A binder at this site on a helix-turn-helix protein from Oscillospiraceae has to cover a hydrophobic patch while satisfying the lysine and aspartate side chains around it. Nonpolar groups gain from leaving water, whereas charges pay for it unless they find partners. The binder here is an antibody Fv. All structures and outcomes below are model predictions, not experimental results.

Target sequence: MSRTTNLNNKPPLGTLIGKRLKEIGKQQKWLAQEARLSKTYLCAVINGRAIPTLAALKQIAKPLGLDPFDLVSALLGKES

Starting Fv: VH: QVQLQESGPGLVKPSQTLSLTCSFSGFSLNSSSLGMGWIRQPSGKGLEWLAYINSDDDKYYNPSLKSRLTISKDTSKNQVSLKITSVTAADTAVYFCARGRHLTPDYWGQGTLVTVSS VL: DIQMTQSTSSLSASVGDRVTITCRASQRLDDYLAWYQQKPGKAVKLLIYYADWLQSGVPSRFSGSGSGTDYTLTISSLQQEDFATYFCQQAYSLPLTFGQGTKLEIK

Folding the sequences together gives this model.
Amino acid sequence: MSRTTNLNNKPPLGTLIGKRLKEIGKQQKWLAQEARLSKTYLCAVINGRAIPTLAALKQIAKPLGLDPFDLVSALLGKES
Amino acid sequence: QVQLQESGPGLVKPSQTLSLTCSFSGFSLNSSSLGMGWIRQPSGKGLEWLAYINSDDDKYYNPSLKSRLTISKDTSKNQVSLKITSVTAADTAVYFCARGRHLTPDYWGQGTLVTVSS
Amino acid sequence: DIQMTQSTSSLSASVGDRVTITCRASQRLDDYLAWYQQKPGKAVKLLIYYADWLQSGVPSRFSGSGSGTDYTLTISSLQQEDFATYFCQQAYSLPLTFGQGTKLEIK
């Protein structure tokens, strides 16, 4: 599978998550807690160092009030 | 509101080409995550996926019918079309168009019945 | 091709009942599974996608569960309008494939 992100740039998924956290006034620490994910794992997902499962994407989407379809699209490097 | 409407000939004779059109509104095919597809259902039977076309004009066909199928779109008219060549009685079915979000048909039309009969 | 099996073709129930409908895939789907409701002469309606995510506008009495190869649609308190045929569909790979359907009938 070809890489869709540069290691020096935030991937589309990380950008989407960060933008949404800013919109709702919450920190990444809060998201890790609400999604029941470790802080280290969430950080790796946001920065493109880990490829999340669909189950993890659903856990992230729920507290953010996002449709997991949009997270899947961002993971694949597509715009929704 | 997302709306999809199938249009078809109703009756087609064996060996002819079946042509179907789907008119849609309430969205645009402006994302590679979206596409349009066709699914059919013979009377009292299950659903069979036929074809899919995405916004980039990538086309995918059910291998069991691939040589007989052609899918196309006209973005200026918000239409997607399907042709099935050399039809037989086995092609008698209700034909649905549907919007696809990746591999998930999320909105469907009401279907149009096509009967293949002499 | 991924085969989708709904072992029950017909199920009788009464309004107010809790109903479960099962679906089995011939390989793991990693939650790429959807549920649909079909009534004669009507557009097919998406209920659940990604195994357990409720489609917008679908009543909360509908829920999905399962993982791997085994998935379940649940209606927690059956309503008159819920009598219909229900299909699962794998969204893992092409060609898209559907279960044969489970018809839910009034007891």

Numbering is sequential along each chain, not by an antibody scheme. Binder residues are marked heavy-chain or light-chain. Each mutant is compared with the parent sequence, meaning the best design so far.

## Mutant 1

The changes are heavy-chain S31E and light-chain D30S. The original serine hydrogen-bonds to the backbone of target E79, and the aspartate only grazes target L54.

In the prediction, this mutant looks like a far worse binder than the parent sequence. It has no reliably modelled position on the target. A glutamate beside target E79 might be repelled, but the two changes cannot be separated.

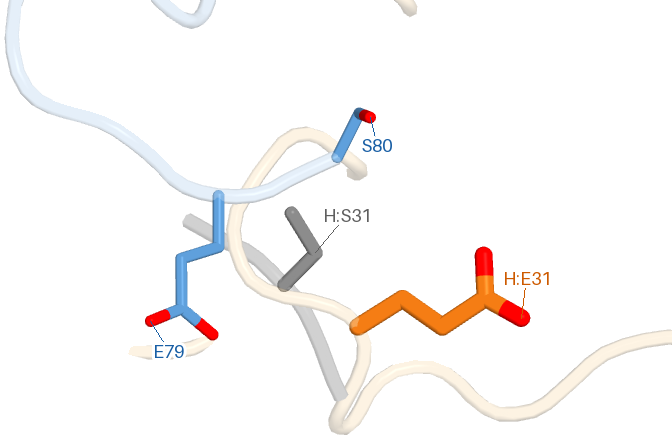
Heavy-chain S31E, overlaid on the parent pose near target E79 and S80, with the old side chain gray, the new one orange and target residues blue. Dashes in these pictures mark polar contacts in a single prediction; only those that persist from model to model count as bonds in the text.

## Mutant 2

Light-chain Y50E replaces a tyrosine that lies against target L54, P68, F69 and V72 and hydrogen-bonds through its backbone to target K58.

The change is predicted to be highly detrimental to binding. No dependable complex emerges, probably because a small, charged side chain cannot stand in for an aromatic ring on a nonpolar surface.

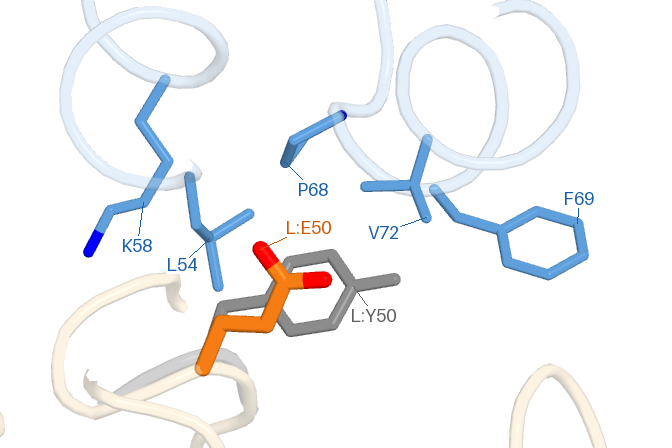
Light-chain Y50E, overlaid on the parent pose among target L54, K58, P68, F69 and V72.

## Mutant 3

Light-chain A51P alters a CDR-L2 alanine in marginal contact with target K58.

With proline in place, predicted binding falls. The proline makes no lasting target contact, and light-chain D31 loses its salt bridge to target K58. Proline restricts the backbone and lacks an amide hydrogen, so it may distort the loops around that lysine.

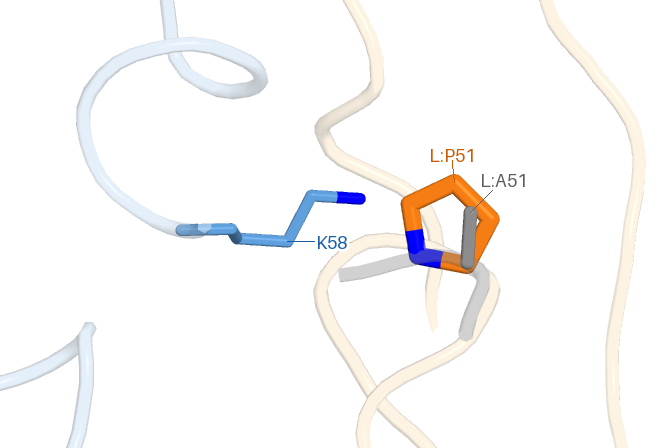
Light-chain A51P beside target K58.

## Mutant 4

Heavy-chain S31H is paired with light-chain W53I. The serine bonds to the backbone of target E79, while the tryptophan covers target K58, A61, K62 and P68.

Modelled binding trails far behind that of the parent sequence, and the complex is too uncertain to read contacts from. Isoleucine probably cannot span the lysine stems and proline as an indole does, although the histidine may also contribute.

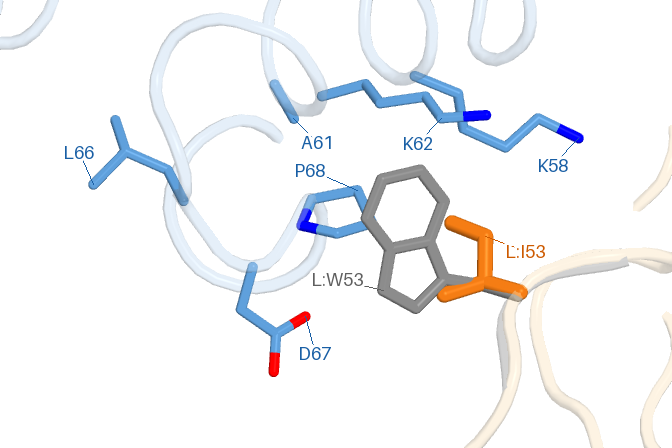
Light-chain W53I, overlaid on the parent pose near target K58, A61, K62 and P68.

## Mutant 5

Next come heavy-chain R101N and light-chain D30Y. The arginine forms a salt bridge with target D67 and rests on target F69; the aspartate brushes target L54.

The model makes this look like a much poorer binder than the parent sequence, with no settled pose. Asparagine has neither the charge nor the reach of arginine, a plausible cause, though the added tyrosine could matter too.

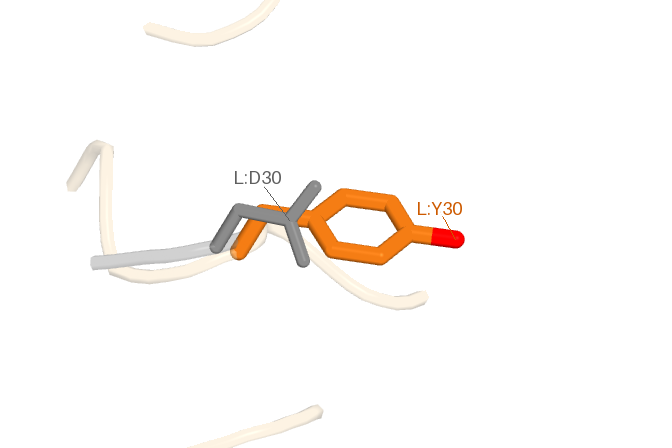
Light-chain D30Y, overlaid on the parent pose, with no target residue close enough to draw.

## Mutant 6

This mutant carries heavy-chain S55Y and light-chain D31E. The serine has no stable target contact, while the aspartate touches target L54 and forms a salt bridge with target K58.

Together, the changes are predicted to benefit binding, and both enter the parent sequence. The glutamate keeps the salt bridge but gives up the leucine contact, and the tyrosine does not engage the target. A longer acid may meet the lysine more comfortably, but the contacts neither explain the gain nor assign it to one change.

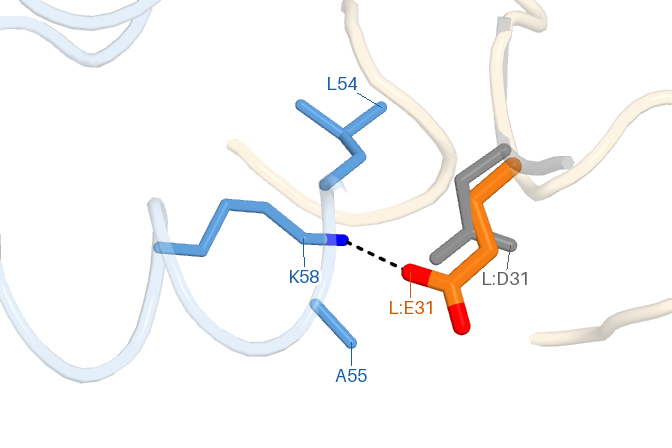
Light-chain D31E with target L54, A55 and K58.

## Mutant 7

Heavy-chain R101Y and H102M alter neighbors in CDR-H3. The arginine contacts target D67 and F69. The histidine sits against target F69, V72 and S73, hydrogen-bonding to the serine.

With both in place, predicted binding falls sharply. The Fv adopts a different pose: the tyrosine hydrogen-bonds to target R20 and touches E23 and I24, while the methionine meets target I24 and G25 and bonds backbone to backbone with E23. Losing the original polar pairings probably frees the loop to settle on a less favorable surface.

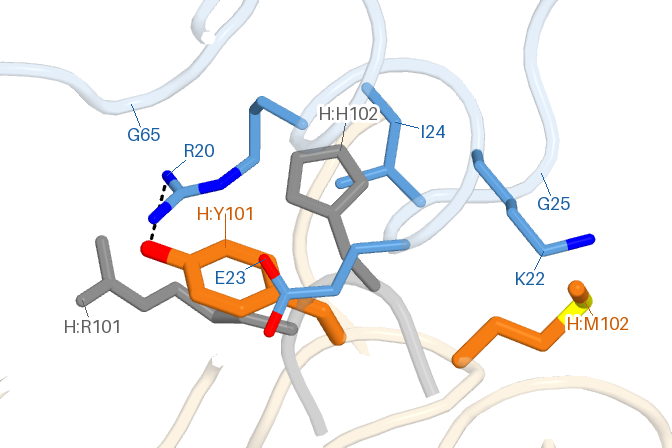
Heavy-chain R101Y and H102M near target R20, E23, I24 and G25, with the parent overlaid on the mutant's pose.

## Mutant 8

Heavy-chain G100A and light-chain Y92K replace residues that have no persistent target contact.

Computed binding surpasses that of the parent sequence, so both changes are carried forward. Neither new residue engages the target, and heavy-chain H102 loses its contact with target F69, leaving the gain unexplained. Alanine might stiffen CDR-H3, but the lysine could equally be responsible.

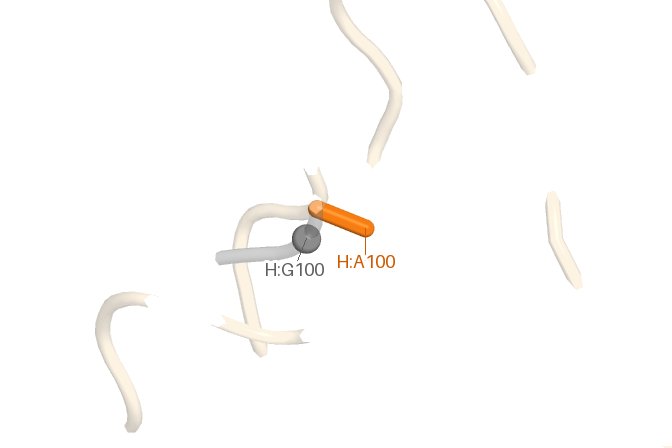
Heavy-chain G100A, with no target residue close enough to draw.

## Mutant 9

Light-chain Y50L and D52Y both lie in CDR-L2. The original tyrosine covers target L54, P68, F69 and V72, and the aspartate pairs with target K58.

This mutant looks, by prediction, like a far weaker binder than the parent sequence. Its placement on the target is uncertain. Reduced coverage of the patch and removal of a salt bridge are both plausible costs.

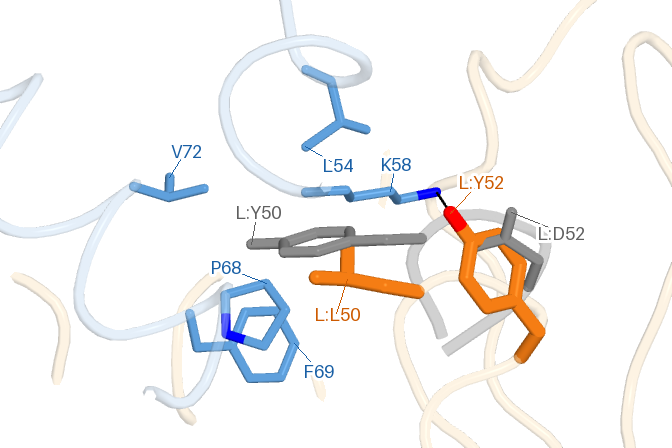
Light-chain Y50L and D52Y with target L54, K58, P68, F69 and V72.

## Mutant 10

Heavy-chain R101W accompanies light-chain Y50R. The original arginine contacts target D67 and F69, and the tyrosine occupies the hydrophobic patch.

Applied to this binder, the pair is predicted to be very harmful to binding. No trustworthy pose results. The chemistry appears mismatched twice over, with an aromatic ring offered to an aspartate and a charge offered to a nonpolar surface.

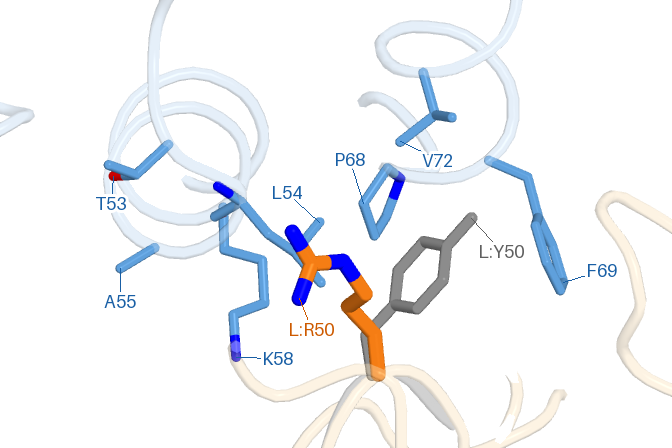
Light-chain Y50R, overlaid on the parent pose near target L54, K58, P68, F69 and V72.

## Mutant 11

Heavy-chain Y60D and L103G replace two bulky residues, neither in steady contact with the target.

With these changes, modelled binding falls. The new residues also stay off the target. Heavy-chain R101 gains a salt bridge to target D70, and heavy-chain H102 gains packing and a hydrogen bond with target F69, but heavy-chain S33 loses a bond to the backbone of target E79. Added contacts need not mean improvement; perhaps the removed side chains support the binding loops.

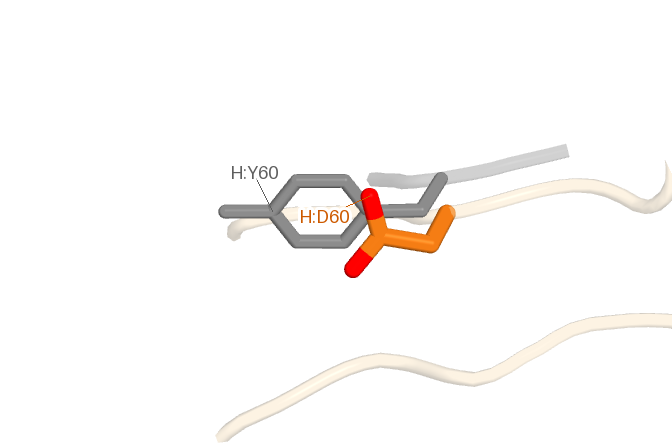
Heavy-chain Y60D, with no target residue close enough to draw.

## Mutant 12

The changes are heavy-chain H102W and light-chain Y50L. In the parent sequence, the histidine touches target V72 and hydrogen-bonds to target S73, while the tyrosine covers the hydrophobic patch.

Predicted binding lags far behind that of the parent sequence. The tryptophan keeps the histidine's contacts and adds target F69 and L76. The leucine keeps the tyrosine's contacts except target V72. Elsewhere, heavy-chain R101 gains a salt bridge to target D70, and heavy-chain S33 loses its bond to target E79. Leucine may cover the patch too sparsely, or tryptophan may crowd the interface.

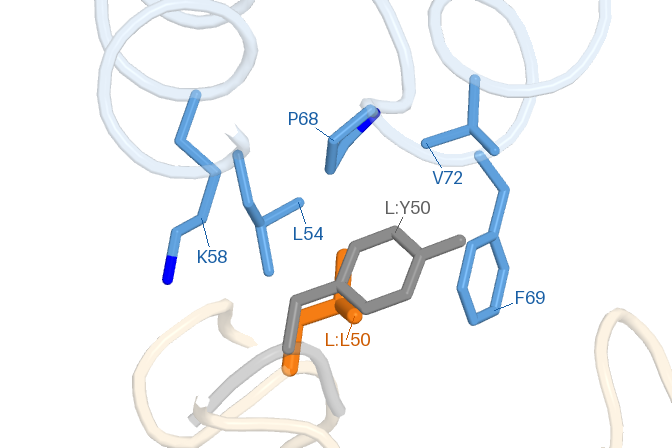
Light-chain Y50L with target L54, K58, P68, F69 and V72.

## Mutant 13

Heavy-chain H102V comes with light-chain W53D. The histidine contacts target V72 and S73, and the tryptophan lies across target K58, A61, K62 and P68.

As modelled, this looks like a much worse binder than the parent sequence, and no clear binding arrangement emerges. Valine's side chain cannot hydrogen-bond. Aspartate might seem suited to lysines, but it probably cannot replace a broad ring against their hydrocarbon stems.

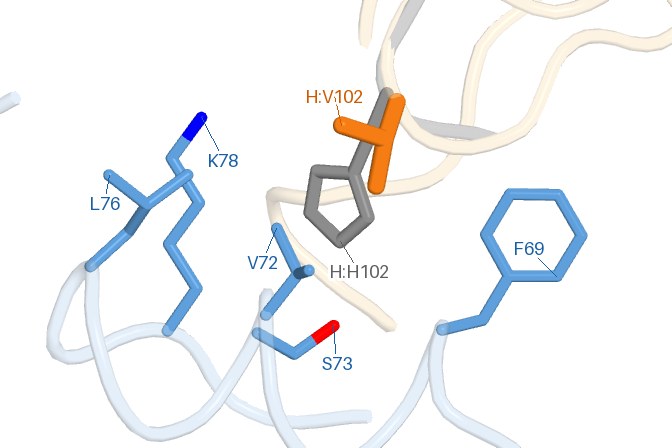
Heavy-chain H102V, overlaid on the parent pose near target F69, V72, S73, L76 and K78.

## Mutant 14

Heavy-chain L29F changes a CDR-H1 leucine with no sustained target contact.

The change is predicted to be beneficial for binding and joins the parent sequence. The phenylalanine does not engage the target either, but heavy-chain H102 gains a contact with target K78. The effect is probably indirect, with the larger ring adjusting how the heavy-chain loops sit.

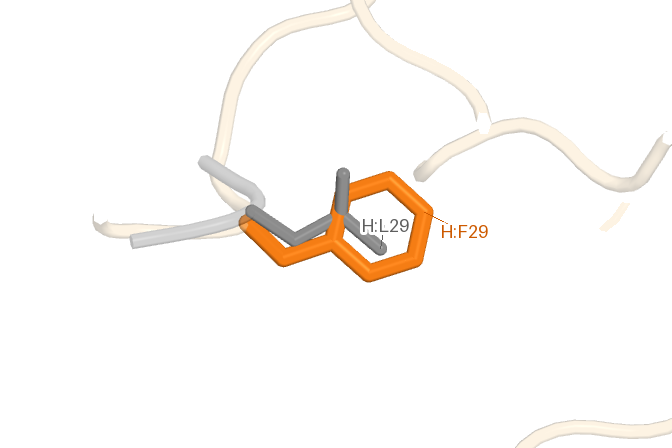
Heavy-chain L29F, with no target residue close enough to draw.

## Mutant 15

Heavy-chain R101F is combined with light-chain W53Y. The arginine contacts target D67 and F69, and the tryptophan now rests on target K58, K62 and P68.

With the pair in place, expected binding drops steeply, and the Fv cannot be placed with confidence. Phenylalanine cannot form the salt bridge, and tyrosine offers less surface than tryptophan; either could account for the loss.

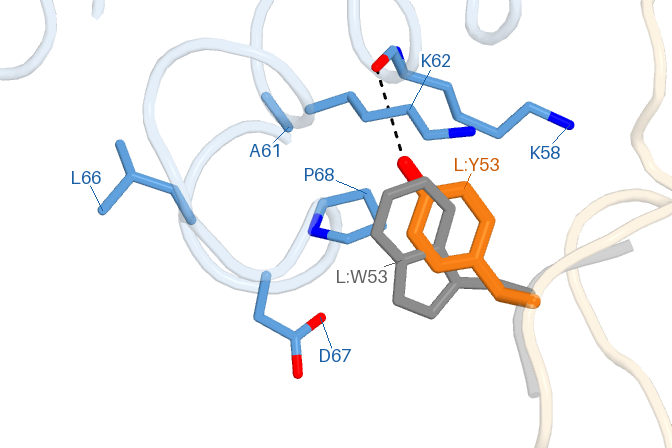
Light-chain W53Y with target K58, A61, K62 and P68.

## What the target wants

The best design is mutant 14, predicted to bind far better than the starting Fv. It carries heavy-chain L29F, S55Y and G100A with light-chain D31E and Y92K, and its interface is modelled with confidence.

Final sequence: VH: QVQLQESGPGLVKPSQTLSLTCSFSGFSFNSSSLGMGWIRQPSGKGLEWLAYINYDDDKYYNPSLKSRLTISKDTSKNQVSLKITSVTAADTAVYFCARARHLTPDYWGQGTLVTVSS VL: DIQMTQSTSSLSASVGDRVTITCRASQRLDEYLAWYQQKPGKAVKLLIYYADWLQSGVPSRFSGSGSGTDYTLTISSLQQEDFATYFCQQAKSLPLTFGQGTKLEIK

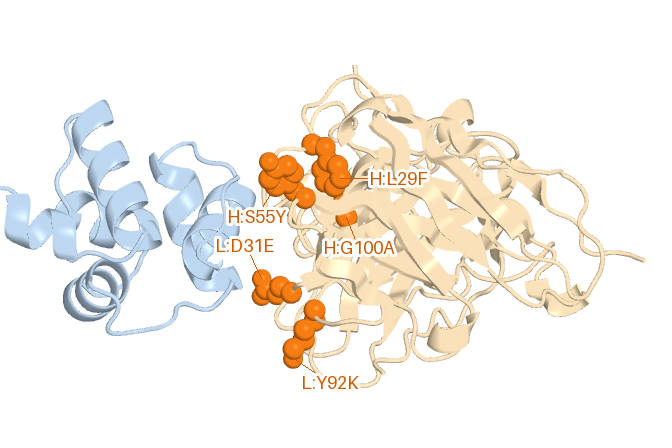
The final complex, with the target pale blue, the binder pale orange and side chains that differ from the start as orange spheres.

The predictions favor an aromatic center bordered by matched charges. Light-chain Y50 covers target L54, P68, F69 and V72, and light-chain W53 lays a broad ring across target K58, K62 and P68. Acids at light-chain 31 and 52 pair with target K58, while heavy-chain R101 and the hydroxyl of light-chain Y49 satisfy target D67. Heavy-chain H102 combines packing with a hydrogen bond to target S73, and small, polar serines at heavy-chain 31 to 33 bond to the backbone of target E79.

The predictions disfavor charge at light-chain 50 and proline at light-chain 51. They also disfavor every mutant that replaces heavy-chain S31, R101 or H102, or light-chain D30, D52 or W53, though that evidence comes only from paired changes. The favored approach is to preserve the chemistry of the main contacts and explore conservative changes at the rim or changes in the supporting loops, with caution about stripping bulky side chains from those loops.